The surface this antibody fragment covers takes in several strands, the side of a helix and some nearby loops, and it mixes hydrophobic and charged side chains. It belongs to a DUF1488 family protein from Hyphomicrobiales.

Target: MGSYRISVRRDIALAEFSVGVHDESCKSLARVDALSTMHAKKVARDLISLVRRRDPDGVFTVRRDLRPTA

Starting Fv: VH: QVQLQQSGAELARPGASVKLSCKATGYTLTSLNIQWVKQRPGQGMEWIGAIFLALGYTRYTQKFKGKATLTADKSSSTAFMQLRSLASEDSAVYYCARRLNFDYGNYFDYWGQGTTLTVSS VL: QAVVTQESALTTSPGETVTLTCRSSTGAVRPGLYANWVQEKPDHLFTGLIGGTSNRVPGVPARFSGSLIGDKAALTITGAQTEDEAIYFCALRYKGQWVFGGGTKLTVL

In silico complex, binder last:
Amino acid sequence: MGSYRISVRRDIALAEFSVGVHDESCKSLARVDALSTMHAKKVARDLISLVRRRDPDGVFTVRRDLRPTA
Amino acid sequence: QVQLQQSGAELARPGASVKLSCKATGYTLTSLNIQWVKQRPGQGMEWIGAIFLALGYTRYTQKFKGKATLTADKSSSTAFMQLRSLASEDSAVYYCARRLNFDYGNYFDYWGQGTTLTVSS
Amino acid sequence: QAVVTQESALTTSPGETVTLTCRSSTGAVRPGLYANWVQEKPDHLFTGLIGGTSNRVPGVPARFSGSLIGDKAALTITGAQTEDEAIYFCALRYKGQWVFGGGTKLTVL
Repeated sequence: MGSYRISVRRDIALAEFSVGVHDESCKSLARVDALSTMHAKKVARDLISLVRRRDPDGVFTVRRDLRPTA
Repeated sequence: QVQLQQSGAELARPGASVKLSCKATGYTLTSLNIQWVKQRPGQGMEWIGAIFLALGYTRYTQKFKGKATLTADKSSSTAFMQLRSLASEDSAVYYCARRLNFDYGNYFDYWGQGTTLTVSS
Repeated sequence: QAVVTQESALTTSPGETVTLTCRSSTGAVRPGLYANWVQEKPDHLFTGLIGGTSNRVPGVPARFSGSLIGDKAALTITGAQTEDEAIYFCALRYKGQWVFGGGTKLTVL
């Protein structure tokens, strides 16, 4: 049973999102680009499901790294 | 060491379809993000689209929507690009490349050797 | 539609420092365009060099560096070598899509 972090970052130049999942040692397991907040939420759920195929009891936290637009 | 092995040269007639492949070795399924690029002599390089193999998510340049379809077979770590309704302007060398996201530097690192497609009437 | 512009050709000599540039039709190249540099050698041998403006791909020689200079992305080769003779493409990212420049043919004499 592992601990994982969902990272949501905004691409400040294009108003796009990058959604990643990391393990507890901060190793990036996957990252997928998204074009909207709604798409980013779907990507986050799909990444959780992908990790849970290998670790069904995994615990997830979500961290948003939303940077101000310039 | 990651390697991308592309399928061999293709000869096709106008109106036909072709399916090109890109097999990754030395790679984990969850991090495979494959980009497809078209290179024509004198026309430079055009980005066609990308597929995130583990989830099947795709993205296309507008020009290639309806022309190209990106798919993947997770069990063989292989990405595919199907080109439909072939015309002479589809004659090119097609490359696959891996892109790492900005957690890792956000670059294209490994490239396939290219697949030459010739469309002749 | 964005256009990415590069010098068509440059000539340098072994040991010289040469800088290739990459301009965006949309304005100044900012870090958010994630400038990438890719080398094409003879027989369609492509190698990634730089991404995210300045992040060197592992195994790429330290003589290759990426930066922003003025309104452009730049690839600098400090102490060019004869094996650096190649075509260099830059790519910029717009709304999750990549646009390549026309490529710069670098000749090392």

H: and L: mark the binder's heavy and light chains, each numbered sequentially; unprefixed residues are the target's. Every round mutates the incumbent, the best design so far. All structures and binding changes here are computed, not measured.

Problem: The starting design has no reliable placement on the target. What does H:L55→E/H:D103→S/L:G96→T do?

Solution: Predicted binding is weaker, so the start stays. The pose remains uncertain, leaving no contacts to explain why.

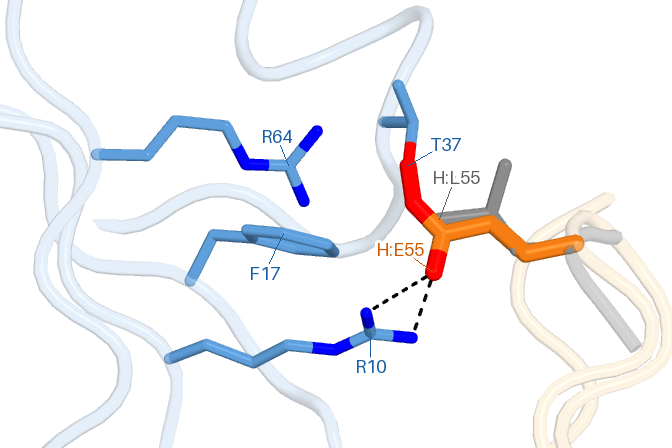
H:L55→E near R10, F17, T37 and R64, with the old binder overlaid on the new pose; old side chains are gray, new ones orange and target residues blue. Only one of the repeated predictions is pictured each time, with dashes for its possible hydrogen bonds; the text counts only contacts that most of the models share.

Problem: Still without known contacts, what about H:T30→I/H:N33→D/L:P31→T/L:K95→A?

Solution: This design is predicted to bind better and becomes the incumbent. A pose emerges in which H:I30, in CDR-H1, packs against L29, A30 and L50. H:D33 makes no lasting contact, while L:T31 and L:A95 only graze the target. Isoleucine filling a hydrophobic patch is a plausible reason, though four residues changed together.

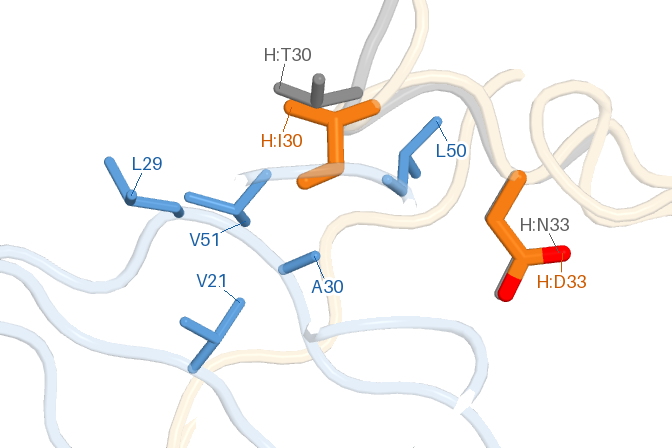
H:T30→I/H:N33→D with L29, A30 and L50.

Problem: H:T28 has no stable partner, and H:F102 in CDR-H3 rests on S28. How does H:T28→D/H:F102→D fare?

Solution: Predicted binding is stronger, and both mutations are kept. H:D28 forms a salt bridge with R54 on the helix. That may outweigh the losses: H:D102 only brushes S28, H:D103 drops a backbone hydrogen bond to R9, and H:Y104 leaves R67.

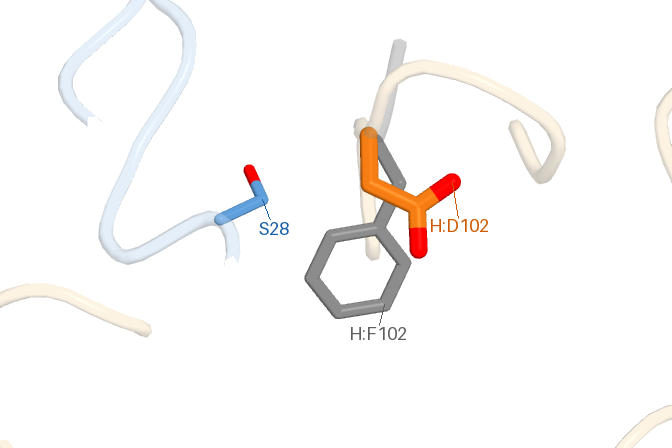
H:F102→D beside S28.

Problem: H:L55 in CDR-H2 lies against D46, L47 and L50, and L:G32 skims L14. What follows from H:L55→W/L:G32→W?

Solution: The pair is predicted to bind far worse and is dropped. No dependable pose survives, perhaps because one or both tryptophans are too bulky.

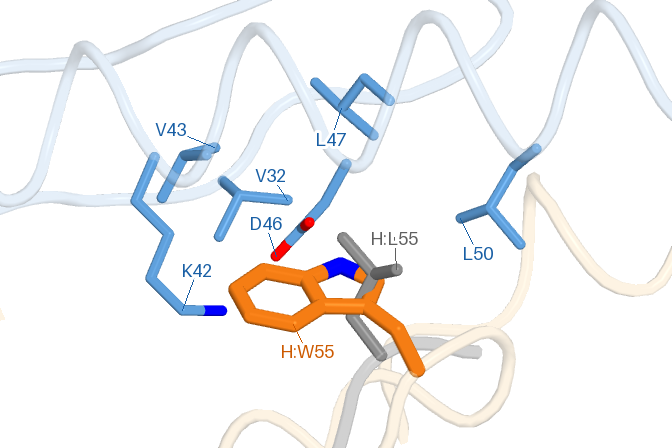
H:L55→W with D46, L47 and L50.

Problem: H:L29 holds nothing on the target, while H:I30 contacts L29, A30 and L50. What about H:L29→Y/H:I30→V?

Solution: The incumbent stays, as predicted binding is weaker. H:Y29 just reaches the helix, and H:V30 touches L50 and R54 but gives up L29 and A30. Valine may be too short to span the patch.

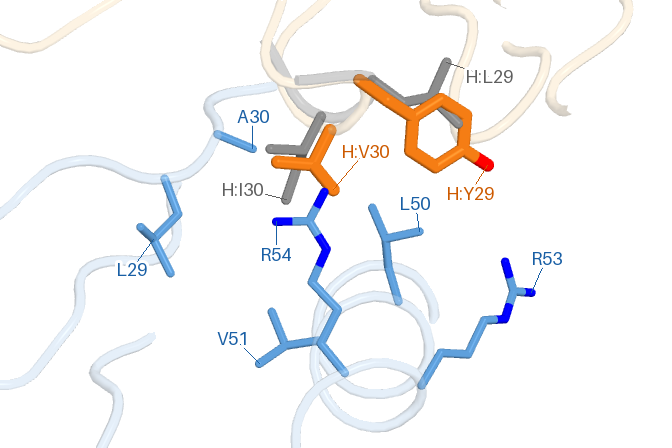
H:L29→Y/H:I30→V with L29, A30, L50 and R54.

Problem: H:N101 leans on R31, and L:A95 grazes L14 and E16. Does H:N101→L/L:A95→S change anything?

Solution: Predicted binding is about the same, so neither is adopted. Leucine still leans on R31, and L:S95 gains a backbone hydrogen bond to E16, but H:L55 loses L47. These shifts may cancel.

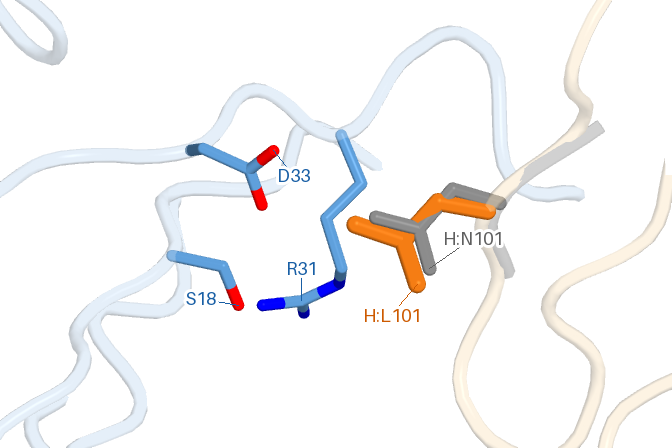
H:N101→L with S18, R31 and D33.

Problem: H:R59 lightly touches D33, A34 and L35. H:D103 forms salt bridges with R9 and R31 and a hydrogen bond with H22. What does H:R59→P/H:D103→S do?

Solution: It is predicted to bind worse and is set aside. Proline makes no lasting contact, and serine merely brushes R9. Removing a negative charge from between two arginines is a likely cost.

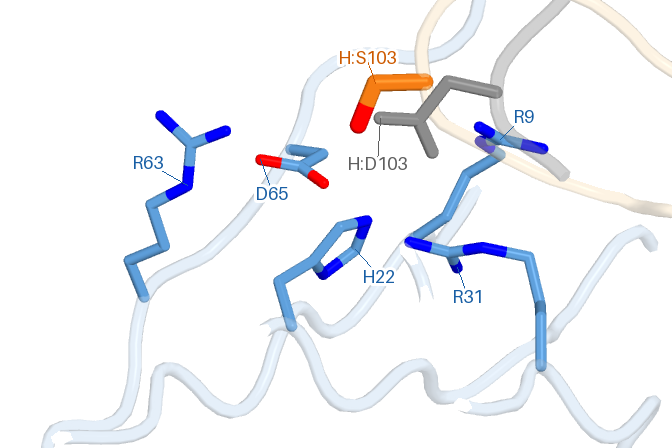
H:D103→S with R9, H22 and R31.

Problem: With H:I30 on its hydrophobic patch and H:D103 holding R9, R31 and H22, how does H:I30→V/H:D103→G fare?

Solution: Weaker predicted binding leaves the incumbent in place. Valine packs only on R54, and glycine offers just a backbone hydrogen bond to R9. Either loss could be responsible.

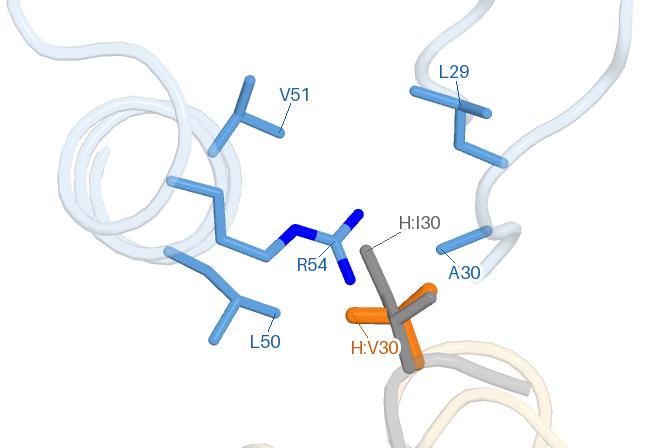
H:I30→V with L29, A30, L50 and R54.

Problem: H:D102 skims S28, and the backbone of L:G96 in CDR-L3 hydrogen-bonds to E16. What about H:D102→S/L:G96→A?

Solution: Predicted binding hardly moves, and the incumbent holds. Alanine keeps the backbone bond, serine stays marginal, and H:N101 gains a hydrogen bond to the R31 backbone. The charge at H:102 seems dispensable.

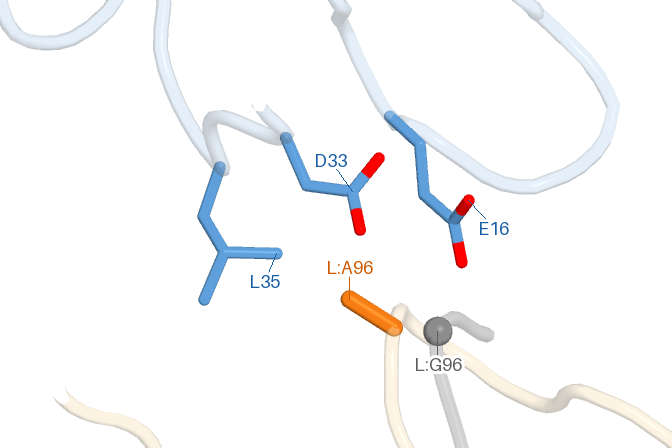
L:G96→A with E16, D33 and L35.

Problem: H:I30 covers L29, A30 and L50, and L:R93 forms salt bridges with E16 and D33. What comes of H:I30→A/L:R93→I?

Solution: Predicted binding is much weaker, and both are discarded. The pose becomes unreliable, possibly because hydrophobic packing and a polar partner for D33 vanish together.

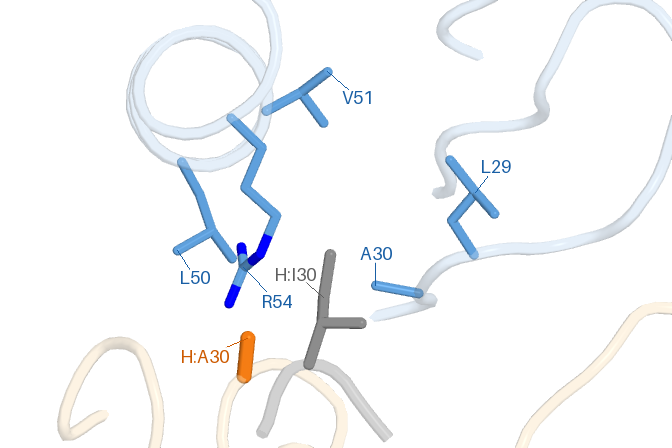
H:I30→A with L29, A30 and L50.

Problem: H:N101 rests on R31, while H:L100 and L:R30 have no steady partners. How does H:L100→Y/H:N101→Y/L:R30→T do?

Solution: The trio is predicted to bind better and takes over as incumbent. H:Y101 packs on S18 as well as R31, and the other two still make no lasting contact. A broad ring may cover the strands better than asparagine or leucine, though indirect effects remain possible.

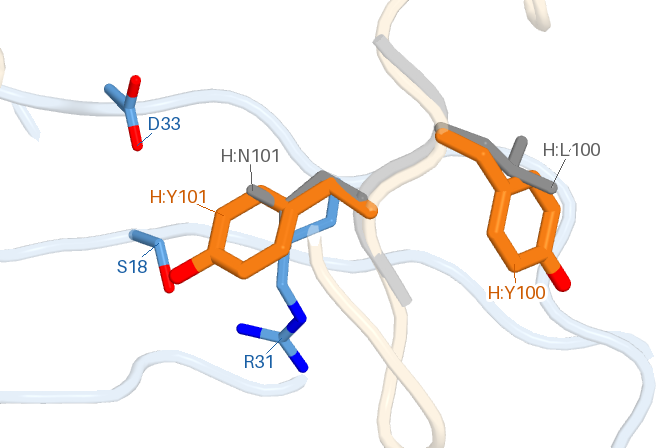
H:L100→Y/H:N101→Y with S18, R31 and D33.

Problem: H:I30 sits on its patch, H:R99 forms a salt bridge with D33, L:Y34 hydrogen-bonds to R67, and the L:G96 backbone bonds to E16. What about H:I30→M/H:R99→Y/L:Y34→E/L:G96→F?

Solution: This set is predicted to bind far worse and is rejected. Methionine and phenylalanine both add packing, but H:Y99 and L:E34 lose their partners. Extra hydrophobic contact apparently cannot replace those polar links.

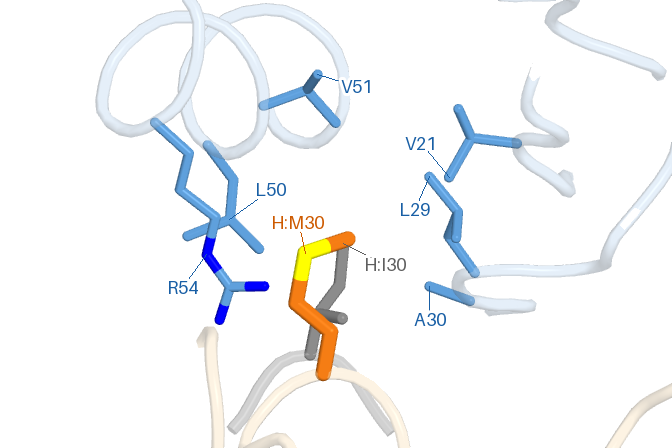
H:I30→M with L29, A30, L50, V51 and R54.

Problem: H:A54 touches L50, and L:R93 pairs with E16 and D33. What does H:A54→I/L:R93→K bring?

Solution: Predicted binding is weaker, so the incumbent stands. Isoleucine still touches L50, lysine keeps both salt bridges, and H:R59 gains a hydrogen bond to the A34 backbone. The contacts do not explain the decline.

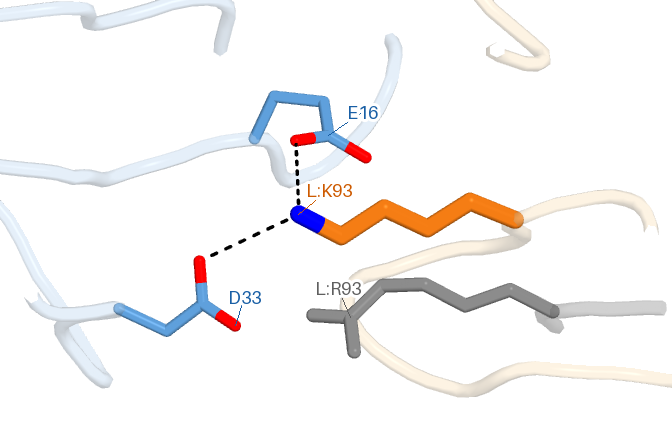
L:R93→K with E16 and D33.

Problem: H:Y57 packs on V32 and V43 and hydrogen-bonds to D46, while H:D103 pairs with R9. How does H:Y57→F/H:D103→I fare?

Solution: It is predicted to bind much worse and goes no further. No trustworthy pose remains. Each mutation removes a polar group that had a partner, so either or both may matter.

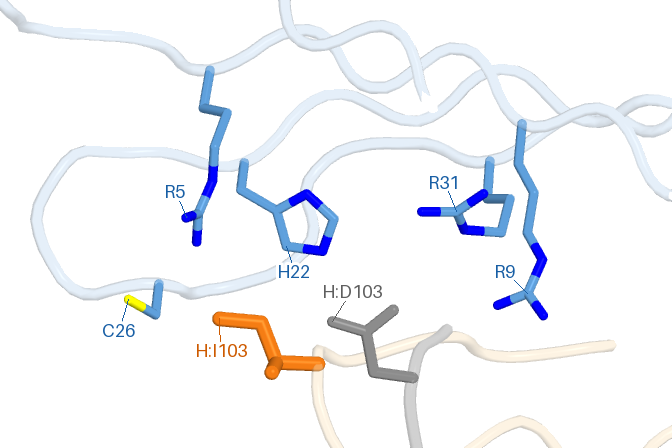
H:D103→I with R9, H22 and R31.

Problem: L:R93 holds its salt bridges to E16 and D33, and L:Q97 has no stable contact. What about L:R93→Y/L:Q97→L?

Solution: Stronger predicted binding makes this the incumbent. L:Y93 hydrogen-bonds to D33, while L:L97 has no partner. H:Y101 now packs on D33 and L:Y34 bonds to R9, although H:D103 loses its R9 salt bridge and sits near the like-charged D65. The gain may lie in this rearrangement; L:93 evidently need not be positive.

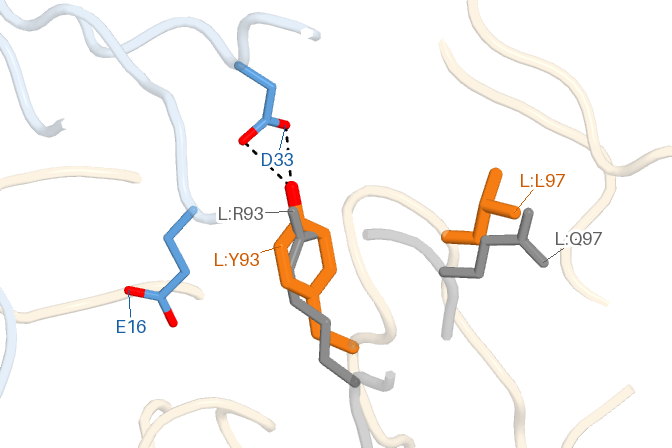
L:R93→Y/L:Q97→L with E16 and D33.

Problem: H:F52 packs on A30, V32 and L47, and H:A54 on L50. H:D103 has salt bridges to R5 and R31 and hydrogen bonds to R9 and H22. What does H:F52→W/H:A54→R/H:D103→Y do?

Solution: Predicted binding is far weaker, and all three are dropped. Tryptophan bonds to the R31 backbone but loses A30 and L47. H:R54 lands near the target's R53 and R54, and tyrosine trades the salt bridges for packing and a hydrogen bond to D65. Repulsion and lost charge pairing probably both contribute.

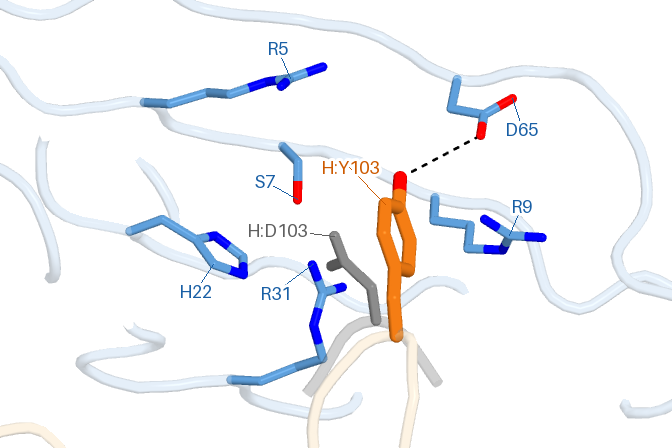
H:D103→Y with R5, R9, R31 and D65.

Problem: H:G105 has no lasting contact, and L:G32 in CDR-L1 grazes E16. How does H:G105→L/L:G32→Y turn out?

Solution: The design is predicted to bind better, and both are carried forward. L:Y32 packs on L14 and R67, while H:L105 has no partner. H:R59 gains packing on D33, and H:D103 loses R5. The added ring is a likely contributor, which hints that the earlier double-tryptophan result was not simply about bulk at L:32.

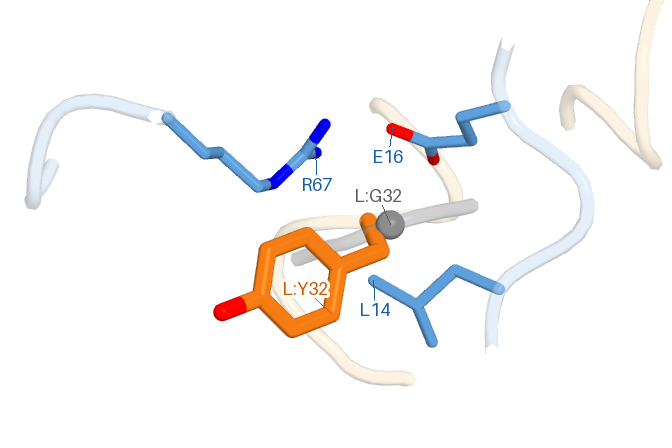
L:G32→Y with L14, E16 and R67.

Problem: H:I30 packs on A30 and L50, H:R59 pairs with D33, L:Y32 rests on L14 and R67, and L:Y34 bonds to R9 and R67. What about H:I30→E/H:R59→I/L:Y32→Q/L:Y34→Q?

Solution: Predicted binding is far weaker, and the incumbent remains. The pose shifts: H:E30 and H:I59 barely reach the target, L:Q32 packs on A13 and L14, and L:Q34 loses its bonds. Several anchors go at once, so none can be singled out.

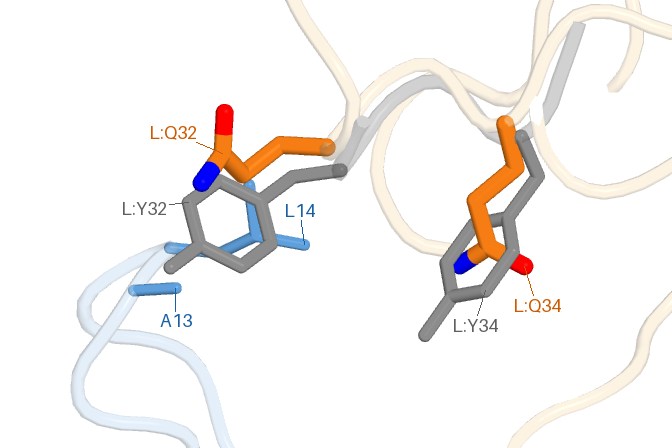
L:Y32→Q/L:Y34→Q near A13 and L14, with the old binder overlaid on the new pose.

The best design is the one that gained H:G105→L/L:G32→Y. It has a confidently modelled interface and is predicted to bind far better than the start.

Final Fv: VH: QVQLQQSGAELARPGASVKLSCKATGYDLISLDIQWVKQRPGQGMEWIGAIFLALGYTRYTQKFKGKATLTADKSSSTAFMQLRSLASEDSAVYYCARRYYDDYLNYFDYWGQGTTLTVSS VL: QAVVTQESALTTSPGETVTLTCRSSTGAVTTYLYANWVQEKPDHLFTGLIGGTSNRVPGVPARFSGSLIGDKAALTITGAQTEDEAIYFCALYYAGLWVFGGGTKLTVL

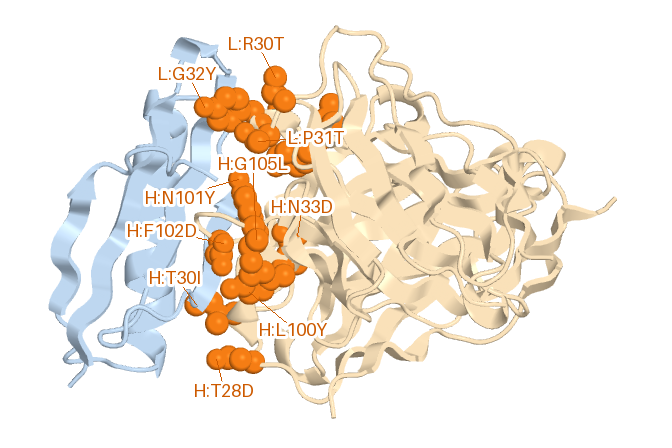
The final complex, target pale blue and binder pale orange, with side chains that differ from the start as orange spheres.

Although mutations always came in groups, the predictions favor a consistent pattern. The hydrophobic patch of A30, V32, V43, L47 and L50 suits isoleucine at H:30, phenylalanine at H:52, alanine at H:54, leucine at H:55 and tyrosine at H:57, whose hydroxyl can reach D46. Around it, the target's R54 and R31 take aspartates at H:28 and H:103. D33 takes arginines at H:59 and H:99 and hydrogen bonds from tyrosines at H:101 and L:93. Tyrosines at L:32 and L:34 cover L14, R67 and R9.

The predictions discourage shortening or charging H:30, enlarging the CDR-H2 residues against the helix, placing positive charge near R53 and R54, giving up the aspartate at H:103, and leaving D33 with fewer polar partners.